# Reading a minibinder interface one change at a time

The target is a DNRLRE domain-containing protein from a Flavobacterium species, and the sequence used may be just one domain of it.

Target: MRRLYSSILLATLIFAACDSNSQKEITIIPDPAKGQDAIISSLEHSKNFFNEENNHLYAAINGENTNITRVLINFKEIPRNVEIDSAYLSFKFNTTSIYGKEHYGVNQFVVSRVVSPWNKEDLTWDNRPVVSEFNKVYHDKVVLNNDPNRINVTKLVQEISDDYENSYGFELKLLNENQNALLLLASSNHPNKDLRPKLQVYYKEKK

The starting design is a 69-residue helical minibinder: DEAAARRRREVREEVIALIRRYYAGDPEALSRAREVADEGLAELPDPNVEHEARTLFIVSYVQVAAELQ

Here is the predicted structure of the unmutated complex.
Amino acid sequence: MRRLYSSILLATLIFAACDSNSQKEITIIPDPAKGQDAIISSLEHSKNFFNEENNHLYAAINGENTNITRVLINFKEIPRNVEIDSAYLSFKFNTTSIYGKEHYGVNQFVVSRVVSPWNKEDLTWDNRPVVSEFNKVYHDKVVLNNDPNRINVTKLVQEISDDYENSYGFELKLLNENQNALLLLASSNHPNKDLRPKLQVYYKEKK
Amino acid sequence: DEAAARRRREVREEVIALIRRYYAGDPEALSRAREVADEGLAELPDPNVEHEARTLFIVSYVQVAAELQ
Repeated sequence: MRRLYSSILLATLIFAACDSNSQKEITIIPDPAKGQDAIISSLEHSKNFFNEENNHLYAAINGENTNITRVLINFKEIPRNVEIDSAYLSFKFNTTSIYGKEHYGVNQFVVSRVVSPWNKEDLTWDNRPVVSEFNKVYHDKVVLNNDPNRINVTKLVQEISDDYENSYGFELKLLNENQNALLLLASSNHPNKDLRPKLQVYYKEKK
Repeated sequence: DEAAARRRREVREEVIALIRRYYAGDPEALSRAREVADEGLAELPDPNVEHEARTLFIVSYVQVAAELQ
């Protein structure tokens, strides 16, 4: 009778074949030449704000003079067809704003994935893009002059990575646009680079 | 520019005071606050002064409304 020892050899090969995919990181901080972010205004519905140094997000309830803004932002360097481990979107308080010294009101806001094309140079309220209702990210009220830092947009960035050709960044809007509230945020056009929005993405290649 | 920044701050303070008068029951004060914003910034060397005046008024309005909450 012959004896076979192939089981030990197979078990050894299984353990030796375990390999981990290395995590990669990209941080995207747009400058004025490459940045794709702007506000839109319901009151100034046909006006373009592509060169504004601020991304003030607000609702001002005042009858016929009611004004609602939203922020559109795109990051074109997001890796395509990868596994997103985590992703964080950050905005900074606009410390050079002459309009106010802190955020105001119940300014909870929502981040949504944009699913129709836009560009900052012709963006208005009237031609604003379509947003997805899936995986919306909610952020609590921001108090004082605090920064809405490290908003966890992991699921949104996974959707962008999986469907890059039909994804066009993010929209920020107040959760409740029917009350007075304000976020004083800097844009990618801000002269102080440390105040500009950024996206941090941690990812792995798909196996 | 320091002179422009000082002028913007002065205008903002007057606008806020008028908006407070509006919430205190003076219905004319809100339209007056808008006029002060527009007139106060009109001579500044800024190609987008109309937008800045509107922004100054709106941010001041939201600030006072939030203080009263």

The binder meets the target mainly through its third helix. One end of that helix lies by the target's Glu44 and Phe49, the middle crosses Tyr58, Tyr99 and Leu182, and the far end reaches Tyr104 and Asn180. From the binder's first helix, Arg8 and Arg12 touch the target loop carrying Ile98 and Tyr99.

All structures and changes in binding described here are computed, and none has been measured. Every change is made to the binder, and each new design is built from and compared with the best design so far.

## 1. Arg12 to Val and His51 to Gly

Arg12 lies against the target's Tyr99 and hydrogen-bonds to its backbone. His51 hydrogen-bonds to the target's Glu44 and rests on Phe49.

The design is predicted to bind more weakly, and its position on the target is too uncertain to read contacts from. Valine lacks arginine's reach, while glycine has no side chain and tends to loosen a helix, so either change could be responsible.

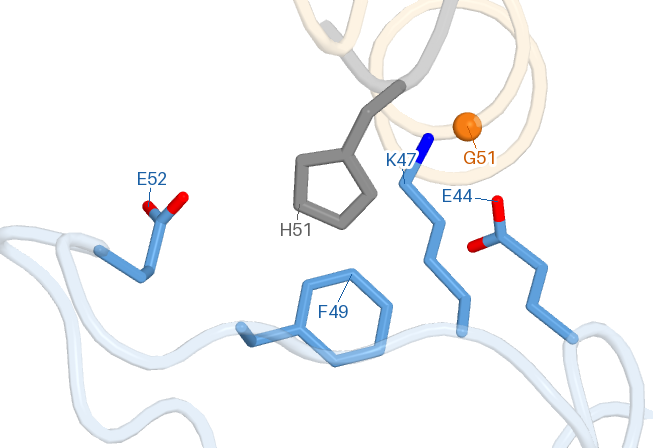
His51 to Gly, with the old side chain in gray, the new residue in orange, and the target's Glu44, Lys47, Phe49 and Glu52 in blue. Here and below, any dashes link polar atoms that lie close in one sampled model; the text follows the consensus of the predictions, so the two can differ.

## 2. His51 to Arg

This time only the histidine beside the target's Glu44 and Phe49 changes.

The result is a poorer predicted binder, with no reliable placement. Arginine could in principle pair with Glu44, but a compact ring that both packs and hydrogen-bonds may suit this spot better than a long, flexible chain.

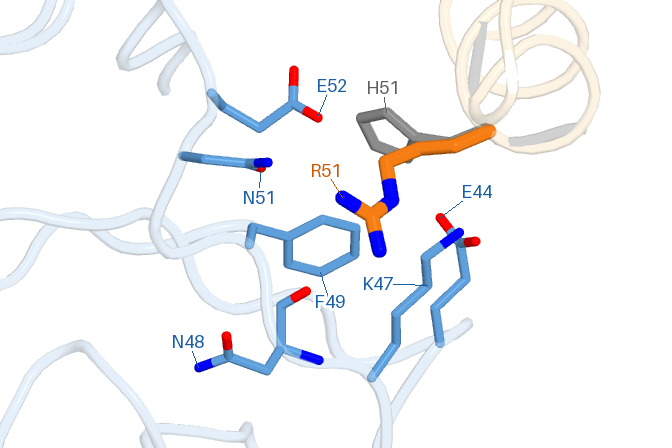
His51 to Arg, laid onto the earlier design's pose, near the target's Glu44, Lys47 and Phe49.

## 3. Arg12 to Asn and Glu52 to Leu

Arg12 contacts the ring-bearing Tyr99 of the target, including its backbone, whereas the binder's Glu52 only grazes that residue.

Together the changes are predicted to diminish binding, and the model settles on no clear arrangement. Asparagine may be too short to stand in for arginine, though the leucine could also be at fault.

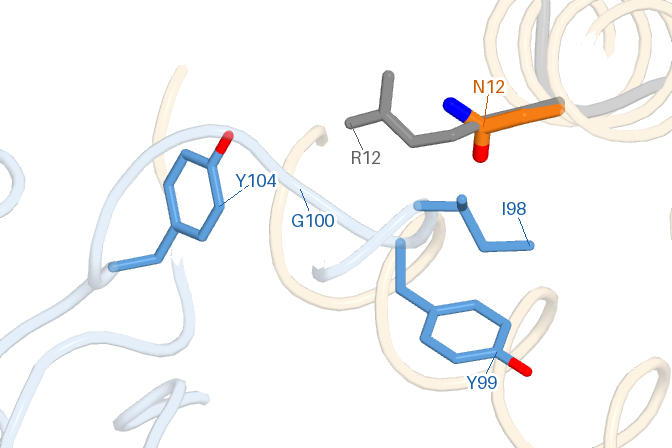
Arg12 to Asn, overlaid on the earlier pose, with the target's Ile98, Tyr99 and Gly100.

## 4. Arg12 to Trp and Asn48 to His

Besides Arg12 and its hold on the target's Tyr99, this design alters the binder's Asn48, a loop residue that hydrogen-bonds to the target's Lys47 and Glu52.

It is expected to be a weaker binder, again without a trustworthy model of the complex. Small, polar and bulky replacements for Arg12 have now all fared poorly, which suggests that arginine matters, but each came with a second change.

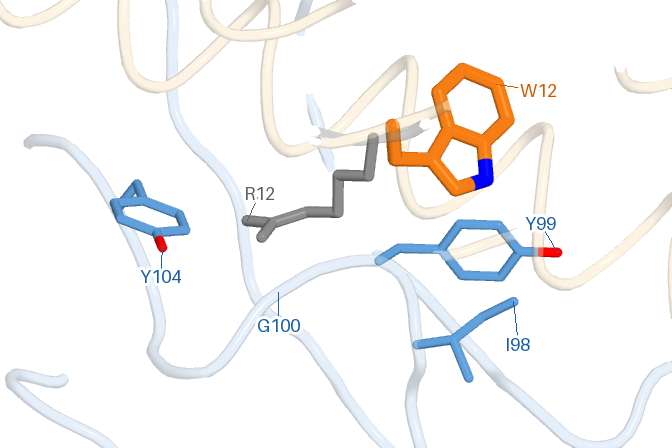
Arg12 to Trp, placed on the earlier pose, beside the target's Ile98, Tyr99 and Tyr104.

## 5. Arg54 to Pro

Arg54, in the third helix, lies along the target's Leu43 and Glu44 and forms a salt bridge with the latter.

Proline is predicted to be damaging, and how this design would sit is unclear. It removes the positive charge and cannot donate the backbone hydrogen bond a helix needs, so it probably harms both the contact and the helix.

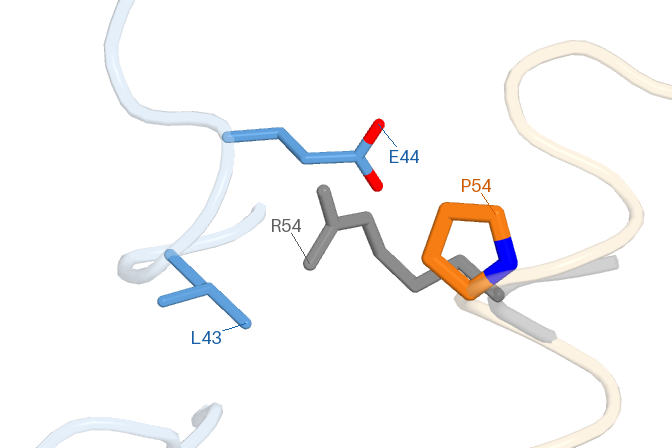
Arg54 to Pro, superimposed on the earlier pose, next to the target's Leu43 and Glu44.

## 6. Thr55 to Val and Val62 to Ile

Thr55 touches the target's Tyr99. Val62 sits against the target's Ala60, Asn180, Ala181 and Leu182.

This design is predicted to bind more tightly, and both changes are carried forward. Val55 keeps Tyr99 and adds the target's His56, while Ile62 keeps all of valine's partners and adds Tyr58. Elsewhere, the binder's Glu52 gains contact with the target's Ile98, Arg12 loses its packing on Tyr99, and Asn48 loses its bond to the target's Glu52.

Swapping a hydroxyl for a methyl at 55 and adding one carbon at 62 plausibly improves the fit to a largely nonpolar surface. The two contributions cannot be separated.

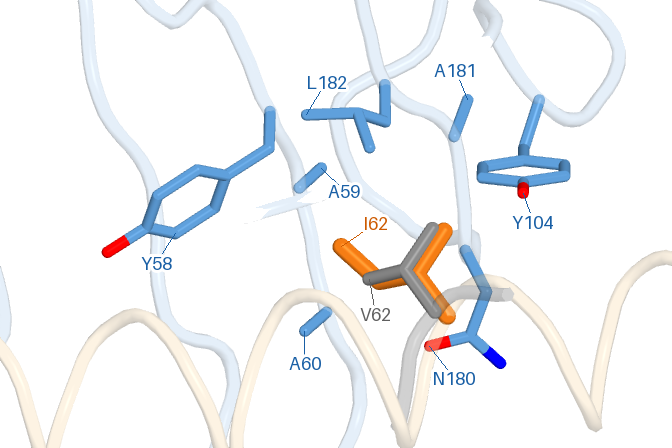
Val62 to Ile among the target's Tyr58, Ala60, Asn180, Ala181 and Leu182.

## 7. Glu52 to Gln and Ile58 to Thr

The binder's Glu52 now rests on the target's Ile98 and Tyr99, and its Ile58 on the target's Tyr58.

The pair is predicted to be advantageous, making this the best design so far. Gln52 keeps the same neighbors, and Thr58 stays against Tyr58 while gaining a hydrogen bond to the target's Asn67. The benefit could come from that bond, from removing a charge beside nonpolar side chains, or from both.

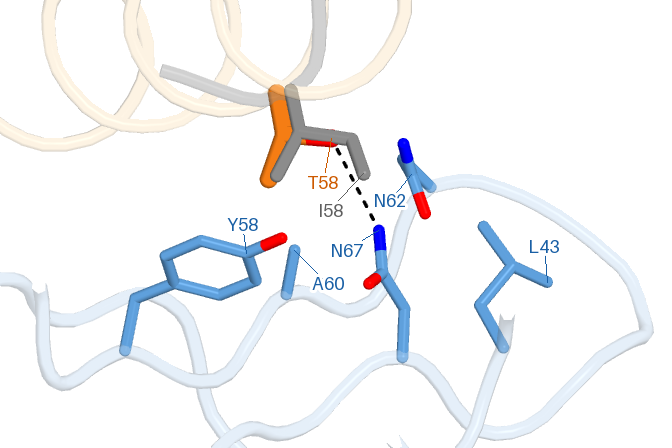
Ile58 to Thr, with the target's Tyr58, Ala60 and Asn67.

## 8. Val55 to Ile

Val55 contacts the target's His56 and Tyr99.

With isoleucine, the design is a poorer predicted binder. Ile55 keeps Tyr99 but loses His56. The binder's His51 leaves the target's Glu44 and bonds to the target's Glu52 instead, and Thr58 loses its bond to Asn67. The extra carbon seems to nudge the helix enough to disturb its neighbors.

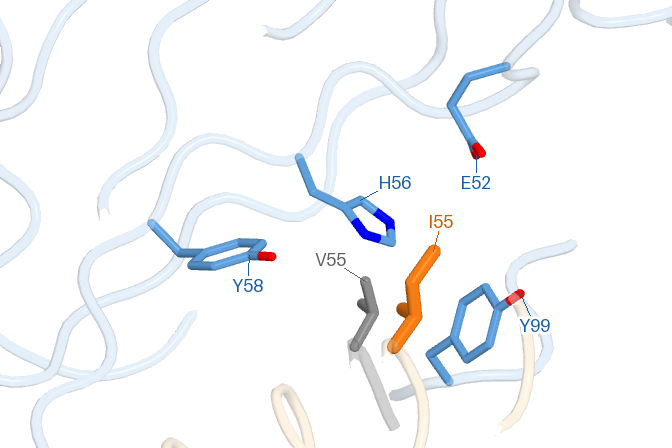
Val55 to Ile near the target's His56, Tyr58 and Tyr99.

## 9. Leu56 to Gln and Ala66 to Glu

Leu56 just brushes the target's Tyr99, and Ala66 lies against the target's Tyr104.

This design is expected to be a much weaker binder. Yet Gln56 settles against Tyr99, and Glu66 keeps Tyr104 while hydrogen-bonding to the backbone of the target's Gly105. The only contact lost is the bond from Thr58 to the target's Asn67, which hardly explains so large a drop.

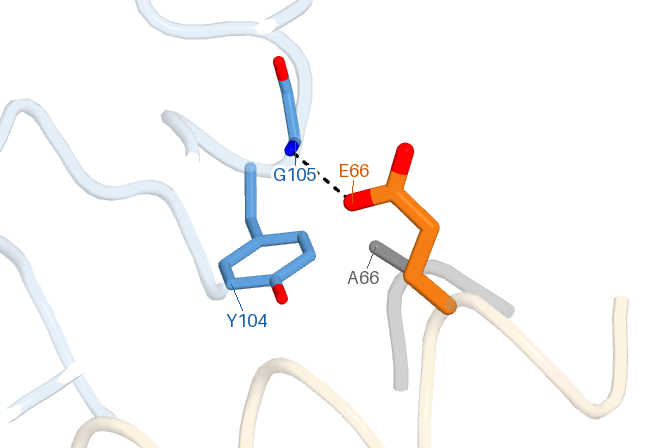
Ala66 to Glu beside the target's Tyr104 and Gly105.

## 10. Ala66 to Gln

Here the alanine against the target's Tyr104 is changed alone.

Glutamine is predicted to diminish binding greatly. Like glutamate, it touches Tyr104 and bonds to the Gly105 backbone, and the binder's Ala65 comes away from the target's Asn180. Because a neutral residue alone is so costly, size or polarity is a likelier problem than charge. A longer side chain may prop this end of the helix away from the target.

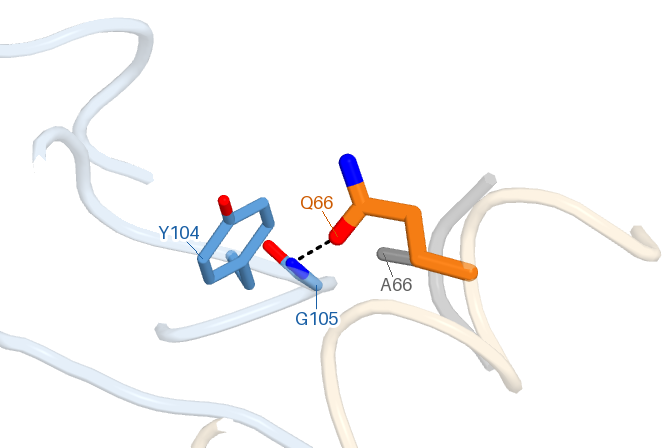
Ala66 to Gln alongside the target's Tyr104 and Gly105.

## 11. Leu56 to Phe

In the best design so far, Leu56 makes only glancing contact with the target's Tyr99.

The phenylalanine design is predicted to bind more weakly, even though its ring rests on both Ile98 and Tyr99 of the target. The contacts do not account for this result.

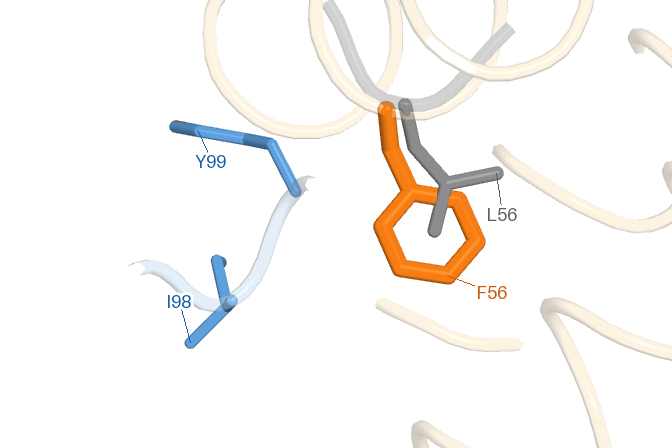
Leu56 to Phe by the target's Ile98 and Tyr99.

## 12. Arg54 to Tyr

Arg54 lies against the target's Glu44 and pairs with its charge.

Tyrosine is predicted to be damaging. It touches the target's Leu43 and Glu44 and hydrogen-bonds to Asn67, but the salt bridge is gone. The binder's Thr58 loses its own bond to Asn67, and His51 no longer packs against Glu44. The new bond probably just displaces an existing one, leaving the lost charge pair uncompensated.

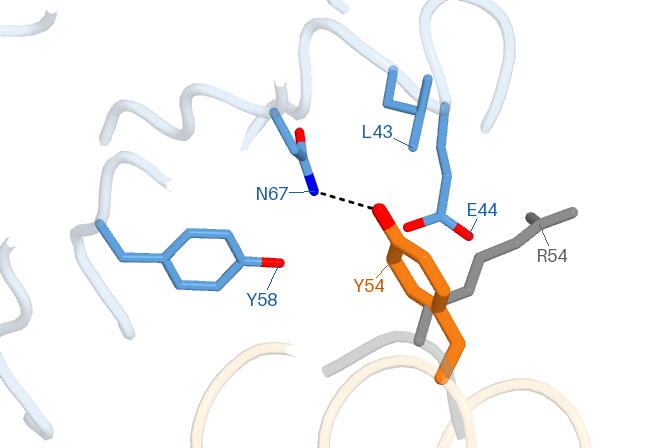
Arg54 to Tyr, with the target's Leu43, Glu44, Tyr58 and Asn67.

## 13. Arg54 to Lys and Gln63 to Leu

Arg54 supplies the salt bridge to the target's Glu44, and Gln63 both touches and hydrogen-bonds to the target's Tyr104.

The combination is expected to be a weaker binder. Lys54 lies against Leu43 and Glu44 without forming the bridge, and Leu63 touches Tyr104 without the hydrogen bond. Other contacts shift both ways: the binder's His51 gains the target's Ile39, for example, while Tyr61 loses its bond to the backbone of the target's Ile61. Either missing polar interaction could explain the decline.

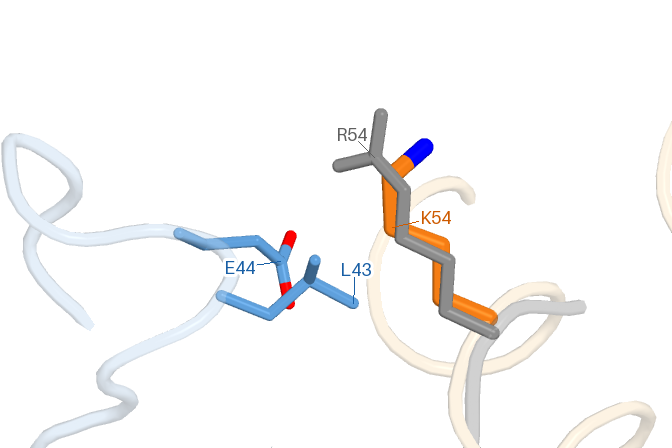
Arg54 to Lys near the target's Leu43 and Glu44.

## 14. Val55 to Leu and Ile62 to Ser

Val55 sits against the target's His56 and Tyr99. Ile62 fills the patch formed by the target's Tyr58, Ala60 and Asn180 to Leu182.

The design is predicted to bind far more weakly, and no dependable bound structure emerges. Serine would leave a gap and put a hydroxyl on a mostly nonpolar surface, while leucine may be too large at 55, as isoleucine seemed to be. Either or both could be the cause.

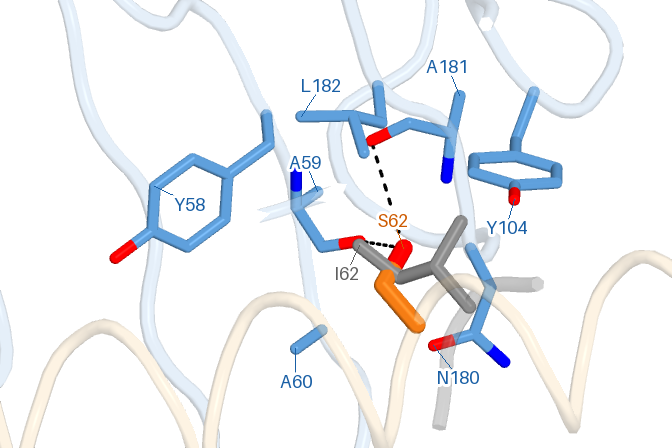
Ile62 to Ser, with the target's Tyr58, Ala60, Ala181 and Leu182.

## 15. Leu30 to Arg

Leu30, in the binder's second helix, scarcely reaches the target's Asn62.

Arginine is predicted to boost binding, and the change is kept. Arg30 lies against Asn62, as does the binder's Phe57 now, although Tyr61 loses its bond to the backbone of the target's Ile61. A long side chain with a polar tip probably suits this polar loop better than leucine does.

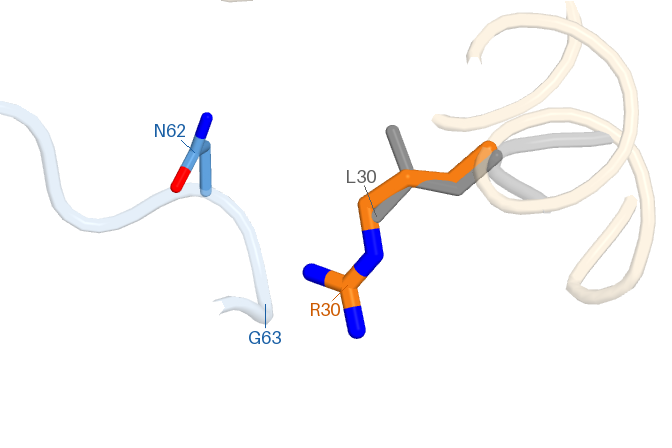
Leu30 to Arg beside the target's Asn62 and Gly63.

## The resulting design

Design 15 is the best overall. It carries Leu30 to Arg, Glu52 to Gln, Thr55 to Val, Ile58 to Thr and Val62 to Ile. It is predicted to bind far more tightly than the starting design, with a well-defined modelled interface.

Its sequence: DEAAARRRREVREEVIALIRRYYAGDPEARSRAREVADEGLAELPDPNVEHQARVLFTVSYIQVAAELQ

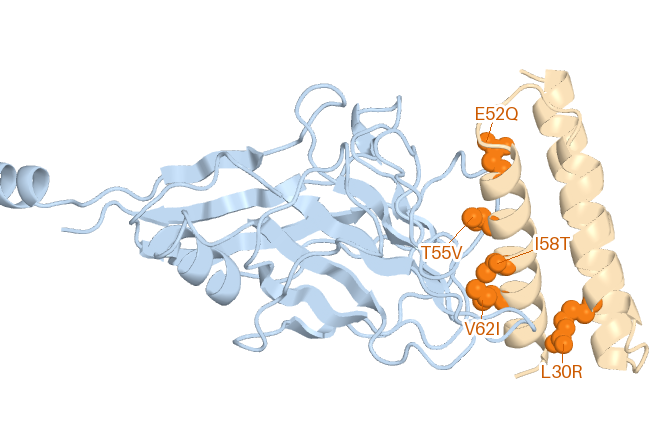
The whole final complex, with the target in pale blue, the binder in pale orange and the side chains that differ from the start as orange spheres.

## What this target wants

The predictions favor a helix with modest, closely fitting nonpolar side chains along its central face. These are valine at binder position 55 against the target's His56, Tyr58 and Tyr99, and isoleucine at 62 over Ala60, Ala181 and Leu182. Between them, Val59, which was never varied, touches the target's Tyr99 and Leu182. Position 66, against the target's Tyr104, appears to need something as small as alanine.

Around this core, the predictions favor specific polar partners: the binder's His51 and Arg54 for the target's Glu44, Thr58 for Asn67, and Arg30 for Asn62. Arg12 and Gln52 by the target's Tyr99, and Gln63 by Tyr104, also look worth keeping, though they, like Thr58 and Ile62, were only tested alongside other changes.

The predictions argue against proline or glycine in the binding helix, giving up the Arg54 salt bridge, extra bulk at 55 or 56, and long polar side chains at 66. An added contact is no guarantee of tighter predicted binding, especially when it displaces one that was already there.